# Tuning an antibody Fv against ribosomal protein S5

Target, ribosomal protein S5 from Vandammella animalimorsus (possibly a single domain): MGVTTIVQCKGRSYVTNSVGGQRARSTISACMAAARLGKKLLHKDFAGVQRIFDLDLPEHATRWEILSKGGAT

Starting Fv: VH: EVQLVESGGGLVKPGGSLKLSCAASGFTFSSYPMSWVRQTPEKRLEWVATIYRKGSRTYYPDSVKGRFTISRDNAKNSLYLQMSSLRSEDTAMYYCARLKLRGGRDLGMDYWGQGTSVTVSS VL: EIVLTQSPALMAASPGEKVTITCSVSLSESLQSLFWYQQKSETSPKPWIYGVSNLASGVPVRFSGSGSGTSYSLTISSMEAEDAATYYCQQNQEEPITFGGGTKLEIK

Predicted structure:
């Protein structure tokens, strides 16, 4: 499993944890917050995000894998 | 051979209640999340509920939240949907479906039952 | 809530024709949890494509899936009579799980 992030709802926005010194947020969705973080980390190599279902998280938190071009590992 | 067989559908008046069942066989039922998905007379597919392996986590869309309860009995290889406060828009074919997760990744609903019909009408 | 809009709602194709069915997404990011199901008359849906581009078991190789951003497609390289069905896209990136409205594909 590659680089992952956790997104939580804080007020009216979705906010990622800090990964590689970066953080992102979105007022639209958790997916958008994770994707914005992915773009900050990977720039042109960003290929998208994948929801990772993680039952150890609080009910309103979600986990996301950040995907890079050149394939998953 | 994976099989999912729904039952318990029928005709019910608005405001009524109905409990659907899904009998699972051919796989380790307790290892899979399960969902109910319904298909309206207009052929739209609508997700209704998901329950995780041990039943500790359940999820619903706002349209049924508070009215429908998904549950499972892993010892009986059975999935249930308790429906209450039924409305005409709940009229549909109700399918149970197995969710395939691998390493937390959703690989889709890989087996669906044949469905059980629910009609909500005066 | 992620809205999936399929187009066309109804189409017909002759044997051998290339068919493309589109699923448009209300959000503008790449979805990996995007799925396609095939449903024939009087039967339940069957898994067809998962993870945008991976064929489910038993799906003929003339089918492919692609897409990114807000637009995803199911393609049949050469239509066969058995491919006549309704196709639904589905996402599970974010709750609630949502489906597209379906594309009914008929054989000419």
């Amino acid at each position: 499993m590659g680089v992952t992030t956790i997104v939580q709802c804080k007020g009216r926005s979705y906010v990622t944890n800090s990964v590689g010194g970066q953080r992102a947020r979105s007022t639209i969705s958790a997916c958008m917050a994770a994707a914005r973080l992915g773009k900050k980390l990977l720039h042109k190599d960003f290929a998208g995000v994948q929801r990772i279902f993680d039952l150890d998280l609080p009910e309103h938190a979600t986990r996301w894998e950040i995907l890079s071009k050149g394939g998953a590992t | 051979e994976v099989q999912l067989v729904e039952s318990g559908g029928g005709l019910v008046k608005p405001g009524g209640s109905l409990k659907l069942s899904c009998a699972a066989s051919g796989f380790t039922f307790s290892s899979y999340p399960m969902s109910w998905v319904r298909q309206t007379p207009e052929k739209r597919l609508e997700w209704v509920a998901t329950i995780y392996r041990k039943g500790s986590r359940t999820y619903y869309p706002d349209s049924v939240k508070g009215r429908f309860t998904i549950s499972r009995d892993n010892a009986k290889n059975s999935l249930y949907l308790q429906m209450s406060s039924l409305r005409s828009e709940d009229t549909a074919m109700y399918y149970c479906a197995r969710l395939k997760l691998r390493g937390g990744r959703d690989l889709g609903m890989d087996y669906w039952g044949q469905g059980t019909s629910v009609t909500v009408s005066s | 809530e992620i809205v999936l809009t399929q187009s066309p709602a109804l189409m017909a194709a002759s044997p051998g024709e290339k068919v493309t069915i589109t699923c448009s997404v209300s959000l503008s990011e790449s979805l990996q949890s995007l799925f396609w199901y095939q449903q024939k008359s009087e039967t339940s849906p069957k898994p067809w494509i998962y993870g945008v581009s991976n064929l489910a078991s038993g799906v003929p190789v003339r089918f492919s899936g692609s897409g990114s951003g807000t637009s995803y497609s199911l393609t049949i390289s050469s239509m066969e009579a058995e491919d006549a069905a309704t196709y639904y896209c589905q996402q599970n990136q974010e709750e609630p799980i949502t489906f597209g409205g379906g594309t009914k594909l008929e054989i000419k």

The site spans a helix (Cys31, Met32, Ala35, Lys39), strands (Ala47 to Arg51, Trp64, Glu65, Leu67) and a loop running from Ile52 to Glu59. Antibody residues carry H: or L: and are numbered sequentially along each chain; unprefixed residues are the target's. The parent sequence is the best design so far. All structures here are models, and all binding outcomes are predictions drawn from them.

## 1. H:Arg53→Pro

H:Arg53, in CDR-H2, only grazes Leu55. With proline there, the binder is predicted to bind more tightly, and this mutant becomes the parent sequence. The ring packs against Leu55, while H:Arg57 gives up its Leu55 contacts and reaches Glu59. A compact nonpolar residue probably suits the leucine better than a long, charged one.

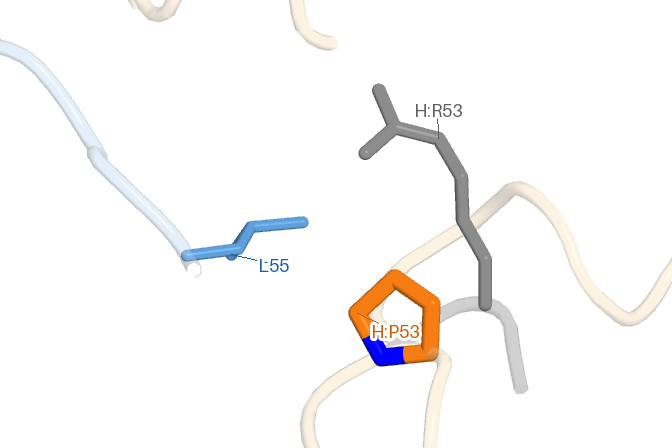
H:Arg53→Pro beside Leu55, with the old side chain gray, the new one orange and target residues blue. In every panel, a dashed line is a polar contact in that particular model; the discussion ignores those that don't recur across predictions.

## 2. H:Tyr52→Ile + H:Arg57→Tyr + H:Gly104→Trp

H:Tyr52 rests on Leu55. H:Arg57 hydrogen-bonds to the Leu57 backbone and lies against Pro58 and Glu59. H:Gly104, in CDR-H3, makes a main-chain hydrogen bond with Phe53. The model suggests this combination severely hinders recognition. It finds no reliable binding arrangement, so the damage cannot be assigned to one substitution.

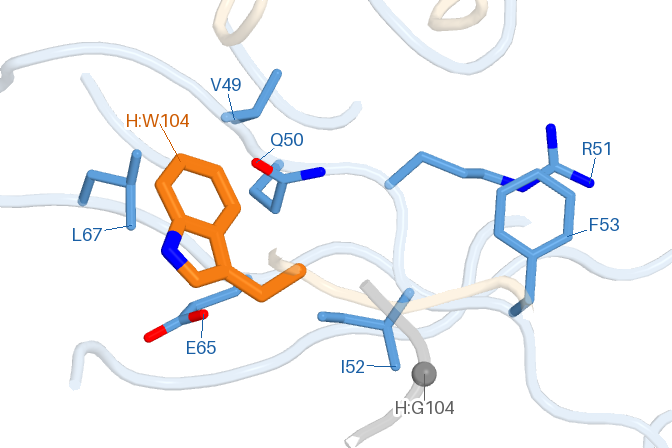
H:Gly104→Trp overlaid on the earlier pose, near Val49 to Phe53, Glu65 and Leu67.

## 3. L:Glu94→Asn

L:Glu94, in CDR-L3, sits against Cys31. The asparagine mutant is predicted to underperform the parent sequence. It still touches Cys31, so the contacts leave the loss unexplained, though glutamate's length or charge may matter.

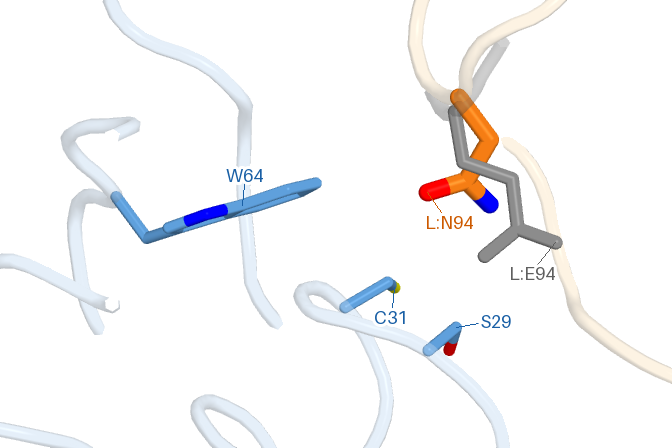
L:Glu94→Asn near Ser29, Cys31 and Trp64.

## 4. H:Tyr52→Met + H:Gly104→Met + H:Arg105→Asp

Besides the Leu55 and Phe53 contacts, this set involves H:Arg105, which lies along Gln50 and Ile52 and forms a salt bridge with Glu65. As far as predicted binding goes, it is highly detrimental, and no credible complex emerges. Aspartate facing Glu65 would turn attraction into repulsion, but either methionine could also contribute.

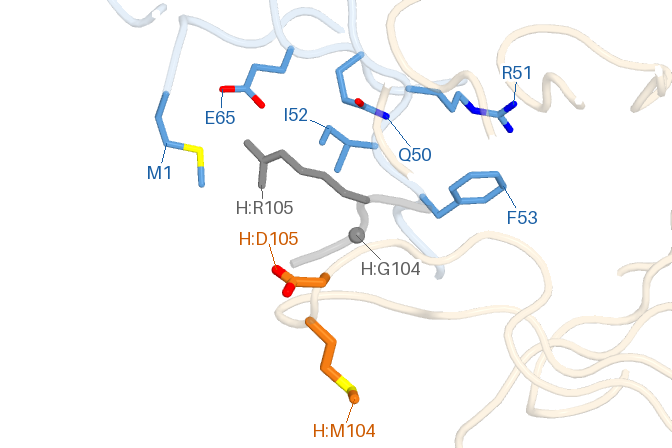
H:Arg105→Asp + H:Gly104→Met overlaid on the earlier pose, near Met1, Gln50 to Phe53 and Glu65.

## 5. H:Tyr52→Leu + H:Asp106→Leu + L:Gln93→Tyr

H:Tyr52 contacts Leu55, and H:Asp106 contacts Phe53. L:Gln93 touches Cys31 and Trp64 and hydrogen-bonds to the Val49 backbone. With these substitutions, the Fv is expected to bind much less tightly. The model cannot place it with confidence. Tyrosine may be too bulky at L:93, although the loss of H:Tyr52 is another suspect.

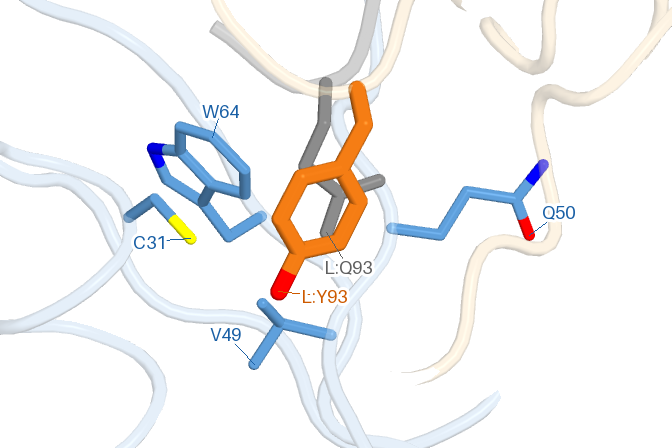
L:Gln93→Tyr among Cys31, Val49, Gln50 and Trp64.

## 6. H:Arg57→Lys + H:Arg105→Lys + L:Glu94→Asp

These substitutions preserve charge at the residues facing Leu57 to Glu59, Glu65 and Cys31, respectively. The model suggests they hinder recognition. H:Lys105 keeps the packing and salt bridge, and L:Asp94 still meets Cys31, but H:Lys57 merely brushes the loop. Losing arginine's broad, hydrogen-bonding guanidinium group there is a plausible cause.

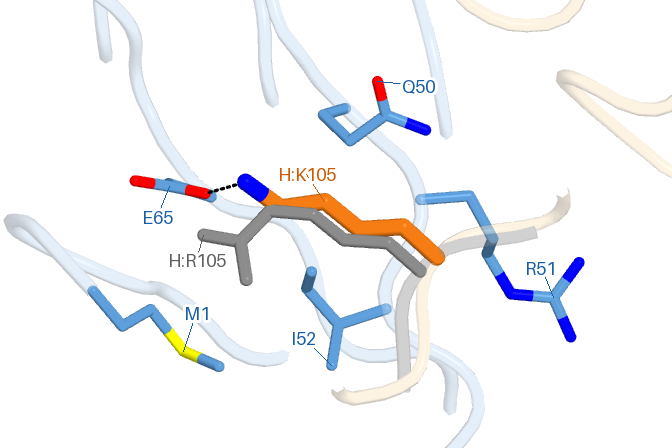
H:Arg105→Lys near Met1, Gln50, Arg51, Ile52 and Glu65.

## 7. L:Ser33→Asn + L:Gln93→Ile

L:Ser33, in CDR-L1, hydrogen-bonds to Gln50, while L:Gln93 lies by Cys31, Trp64 and the Val49 backbone. This mutant is predicted to outperform the parent sequence and replaces it. L:Asn33 bonds to the Arg51 backbone, L:Ile93 packs against Cys31, Gln50, Arg51 and Trp64, and L:Asn92 now meets Phe53. Isoleucine seems suited to the nonpolar Cys31/Trp64 patch, but neither substitution can claim the gain alone.

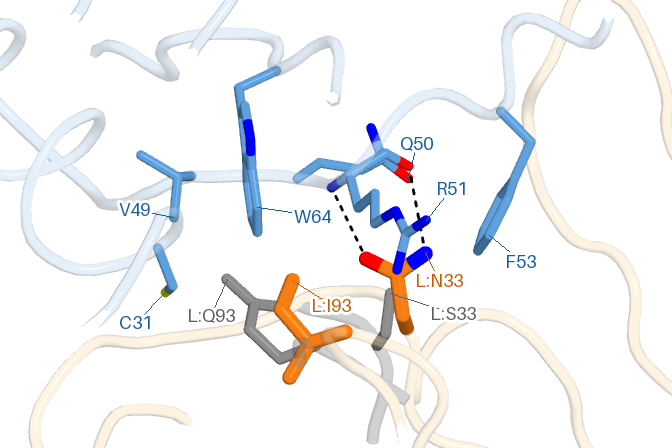
L:Gln93→Ile + L:Ser33→Asn with Cys31, Val49 to Arg51, Phe53 and Trp64.

## 8. H:Tyr52→Phe + L:Asn33→Asp

H:Tyr52 leans on Leu55, and L:Asn33 bonds to the Arg51 backbone. For predicted binding, the pair is strongly detrimental. Phenylalanine preserves the Leu55 contact, but L:Asp33 loses the hydrogen bond and only skims Gln50. Aspartate's side chain cannot donate to a backbone carbonyl, which may explain this, though the missing tyrosine hydroxyl is not ruled out.

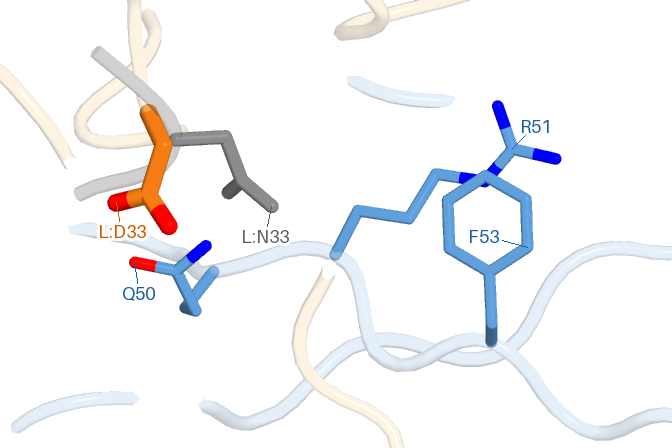
L:Asn33→Asp near Gln50, Arg51 and Phe53.

## 9. H:Leu101→Thr + H:Gly104→Ser

In CDR-H3, H:Leu101 covers Phe53 and Leu55, and H:Gly104 bonds to the Phe53 main chain. With both replaced, modelled binding is far weaker. H:Thr101 makes no lasting contact. H:Ser104 keeps the backbone bond and touches Ile52, which H:Arg105 no longer does. Lost hydrophobic cover and local crowding could both contribute.

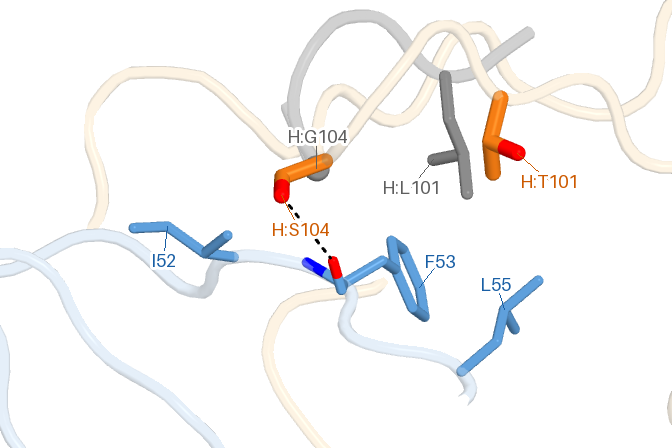
H:Gly104→Ser + H:Leu101→Thr near Ile52, Phe53 and Leu55.

## 10. H:Gly104→Val

Here the glycine bonded to Phe53 changes alone. The model suggests valine greatly hinders recognition. The backbone bond survives and valine contacts Ile52, but H:Arg105 loses Ile52, H:Leu101 loses Leu55 and L:Ile93 loses Arg51. Every mutant with a side chain at H:104 has fared badly, so the loop probably needs glycine's small size or backbone freedom.

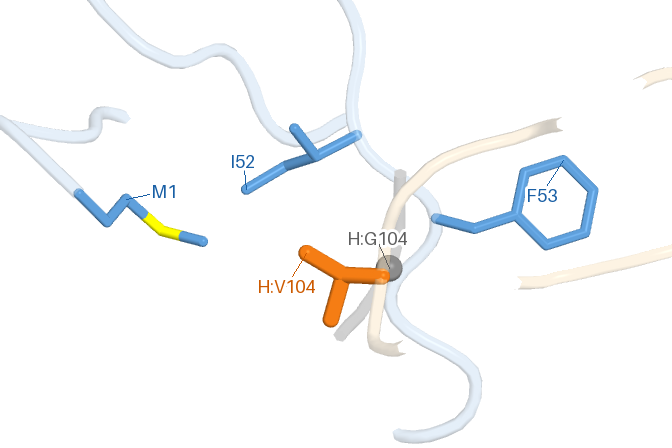
H:Gly104→Val near Met1, Ile52 and Phe53.

## 11. H:Gly108→Leu

H:Gly108, further along CDR-H3, has no persistent target contact. The leucine mutant is predicted to fall short of the parent sequence. Leucine makes no such contact either, yet the Phe53 backbone bond moves from H:Gly104 to H:Arg105, and H:Leu107 reaches Phe53. Leu55 gains H:Pro33 but loses H:Pro53 and H:Leu101. The effect is likely indirect, through loop shape.

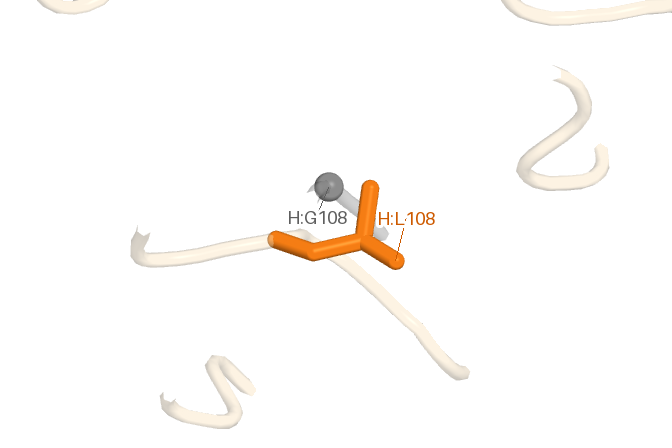
H:Gly108→Leu, with no target residue close enough to draw.

## 12. H:Arg57→Lys + L:Ser30→Thr

H:Arg57 holds Leu57 to Glu59, while L:Ser30 lightly touches Ala47 to Val49. As far as computed binding goes, the pair is detrimental. H:Lys57 bonds to the Leu55 and Leu57 backbones without packing on Pro58 or Glu59, and L:Thr30 makes a main-chain bond with Val49. Added hydrogen bonds may not repay the lost packing, which includes H:Leu101 against Leu55.

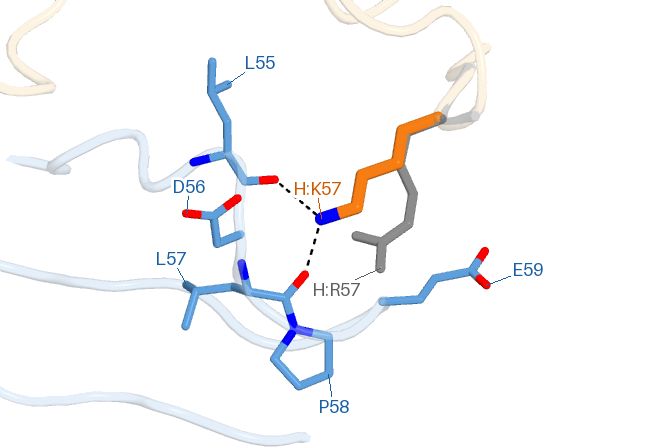
H:Arg57→Lys along Leu55 to Glu59.

## 13. L:Leu31→Gly

L:Leu31, in CDR-L1, makes only glancing contact with Val49. With glycine, the Fv is predicted to bind much less tightly. Glycine grazes Cys31 and Val49, while contacts vanish elsewhere: L:Leu27 with Cys31, H:Arg57 with Pro58 and H:Leu101 with Leu55. The leucine probably supports CDR-L1 and thereby the seating of the whole Fv.

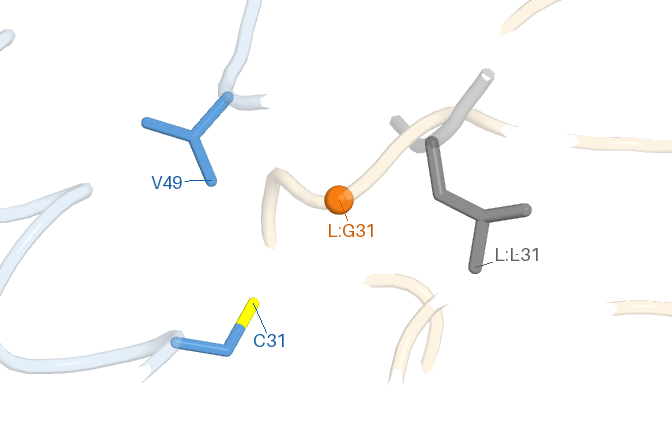
L:Leu31→Gly near Cys31 and Val49.

## 14. L:Asn33→Tyr

L:Asn33 supplies a hydrogen bond to the Arg51 backbone. The model suggests tyrosine sharply hinders recognition. Yet it keeps that bond, adds one to Gln50 and packs against Gln50, Arg51 and Phe53. L:Leu31 also reaches Leu67, while L:Ile93 loses Arg51. These contacts do not explain so large a drop; the ring may be awkward to accommodate.

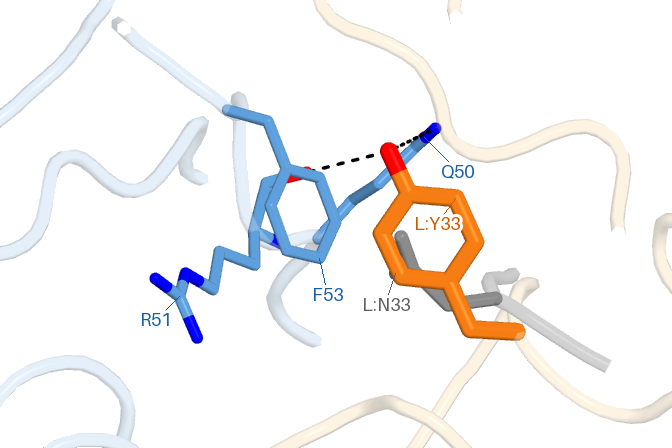
L:Asn33→Tyr beside Gln50, Arg51 and Phe53.

## 15. H:Asp106→Leu + L:Gln32→Arg + L:Glu95→Asp

H:Asp106 touches Phe53, L:Gln32 touches Gln50, and L:Glu95 forms a salt bridge with Arg51. This mutant is expected to underperform the parent sequence. All three interactions persist, and only L:Ile93's contact with Arg51 disappears, leaving the cause unclear.

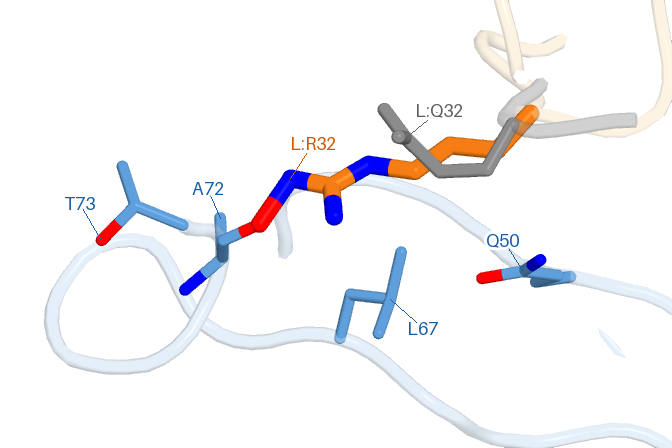
L:Gln32→Arg near Gln50, Leu67, Ala72 and Thr73.

## 16. L:Ile93→Asp

L:Ile93 nestles against Cys31, Gln50, Arg51 and Trp64. For predicted binding, aspartate is highly detrimental, with no dependable pose remaining. Neutral glutamine was tolerated here, so the likely problem is burying a charge against Cys31 and Trp64.

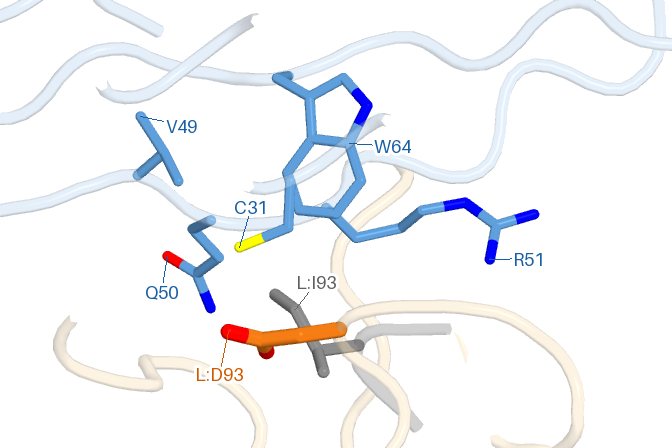
L:Ile93→Asp among Cys31, Val49 to Arg51 and Trp64.

## 17. H:Arg57→Gln + L:Ile93→Val + L:Glu95→Arg

The original residues engage Leu57 to Glu59, the Cys31/Trp64 patch and the charge of Arg51, respectively. With these substitutions, modelled binding is far weaker. H:Gln57 hardly reaches the loop, although H:Tyr59 picks up Glu59. L:Val93 retains Cys31 and Trp64, and its backbone bonds to Arg51. L:Arg95 puts a positive charge beside Arg51, a likely but unisolated contributor.

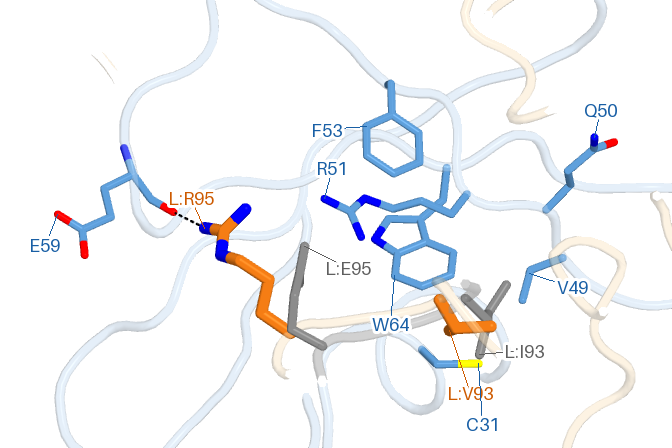
L:Ile93→Val + L:Glu95→Arg near Cys31, Val49 to Arg51, Phe53, Glu59 and Trp64.

## 18. H:Arg102→Tyr + H:Arg105→Lys + L:Leu31→Phe

H:Arg102 has no stable target contact, H:Arg105 engages Gln50, Ile52 and Glu65, and L:Leu31 grazes Val49. The model suggests this set greatly enhances recognition, and it is carried forward. H:Lys105 keeps Gln50 and the Glu65 salt bridge and takes over the Phe53 backbone bond from H:Gly104. H:Leu107 reaches Phe53, H:Pro33 replaces H:Leu101 on Leu55, and L:Asn33 gains Gln50.

H:Tyr102 and L:Phe31 contact no more than their predecessors, so they may act by shaping their loops. No substitution is isolated, and mutant 11 showed a similar rearrangement without benefit, so the contacts only partly explain the gain.

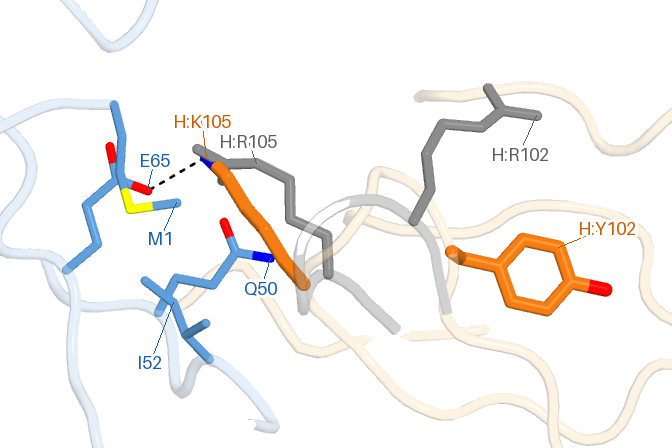
H:Arg105→Lys + H:Arg102→Tyr with Met1, Gln50, Ile52 and Glu65.

## What the predictions favor

The best design is mutant 18, which includes the substitutions from mutants 1 and 7. It has a confidently modelled interface and is predicted to bind far better than the starting Fv.

Final Fv: VH: EVQLVESGGGLVKPGGSLKLSCAASGFTFSSYPMSWVRQTPEKRLEWVATIYPKGSRTYYPDSVKGRFTISRDNAKNSLYLQMSSLRSEDTAMYYCARLKLYGGKDLGMDYWGQGTSVTVSS VL: EIVLTQSPALMAASPGEKVTITCSVSLSESFQNLFWYQQKSETSPKPWIYGVSNLASGVPVRFSGSGSGTSYSLTISSMEAEDAATYYCQQNIEEPITFGGGTKLEIK

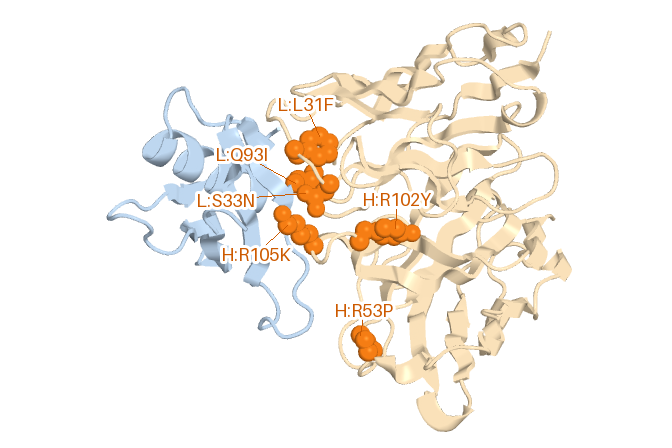
The final complex, target pale blue and binder pale orange, with side chains that differ from the start as orange spheres.

The predictions favor nonpolar cover for the target's hydrophobic residues: H:Pro33, H:Tyr52 and H:Pro53 around Leu55, H:Leu107 against Phe53, and L:Ile93 against Cys31 and Trp64. The exposed backbone takes hydrogen bonds, from the L:30 and L:32 main chain at Val49, a compact asparagine at L:33 for Arg51, the H:105 main chain at Phe53 and arginine at H:57 for Leu57.

They also favor complementary charges, with a basic H:105 facing Glu65, L:Glu29 facing Lys39 and an acidic L:95 near Arg51. Glycine at H:104 and H:108, a large hydrophobic residue at L:31 and glutamate at L:94 are worth keeping.

The clearest things to avoid are aspartate at L:93, tyrosine at L:33, glycine at L:31 and added bulk at H:104. Charge reversals and replacements of H:Tyr52 or H:Arg57 also fare poorly in the models, though they were tested only in combinations.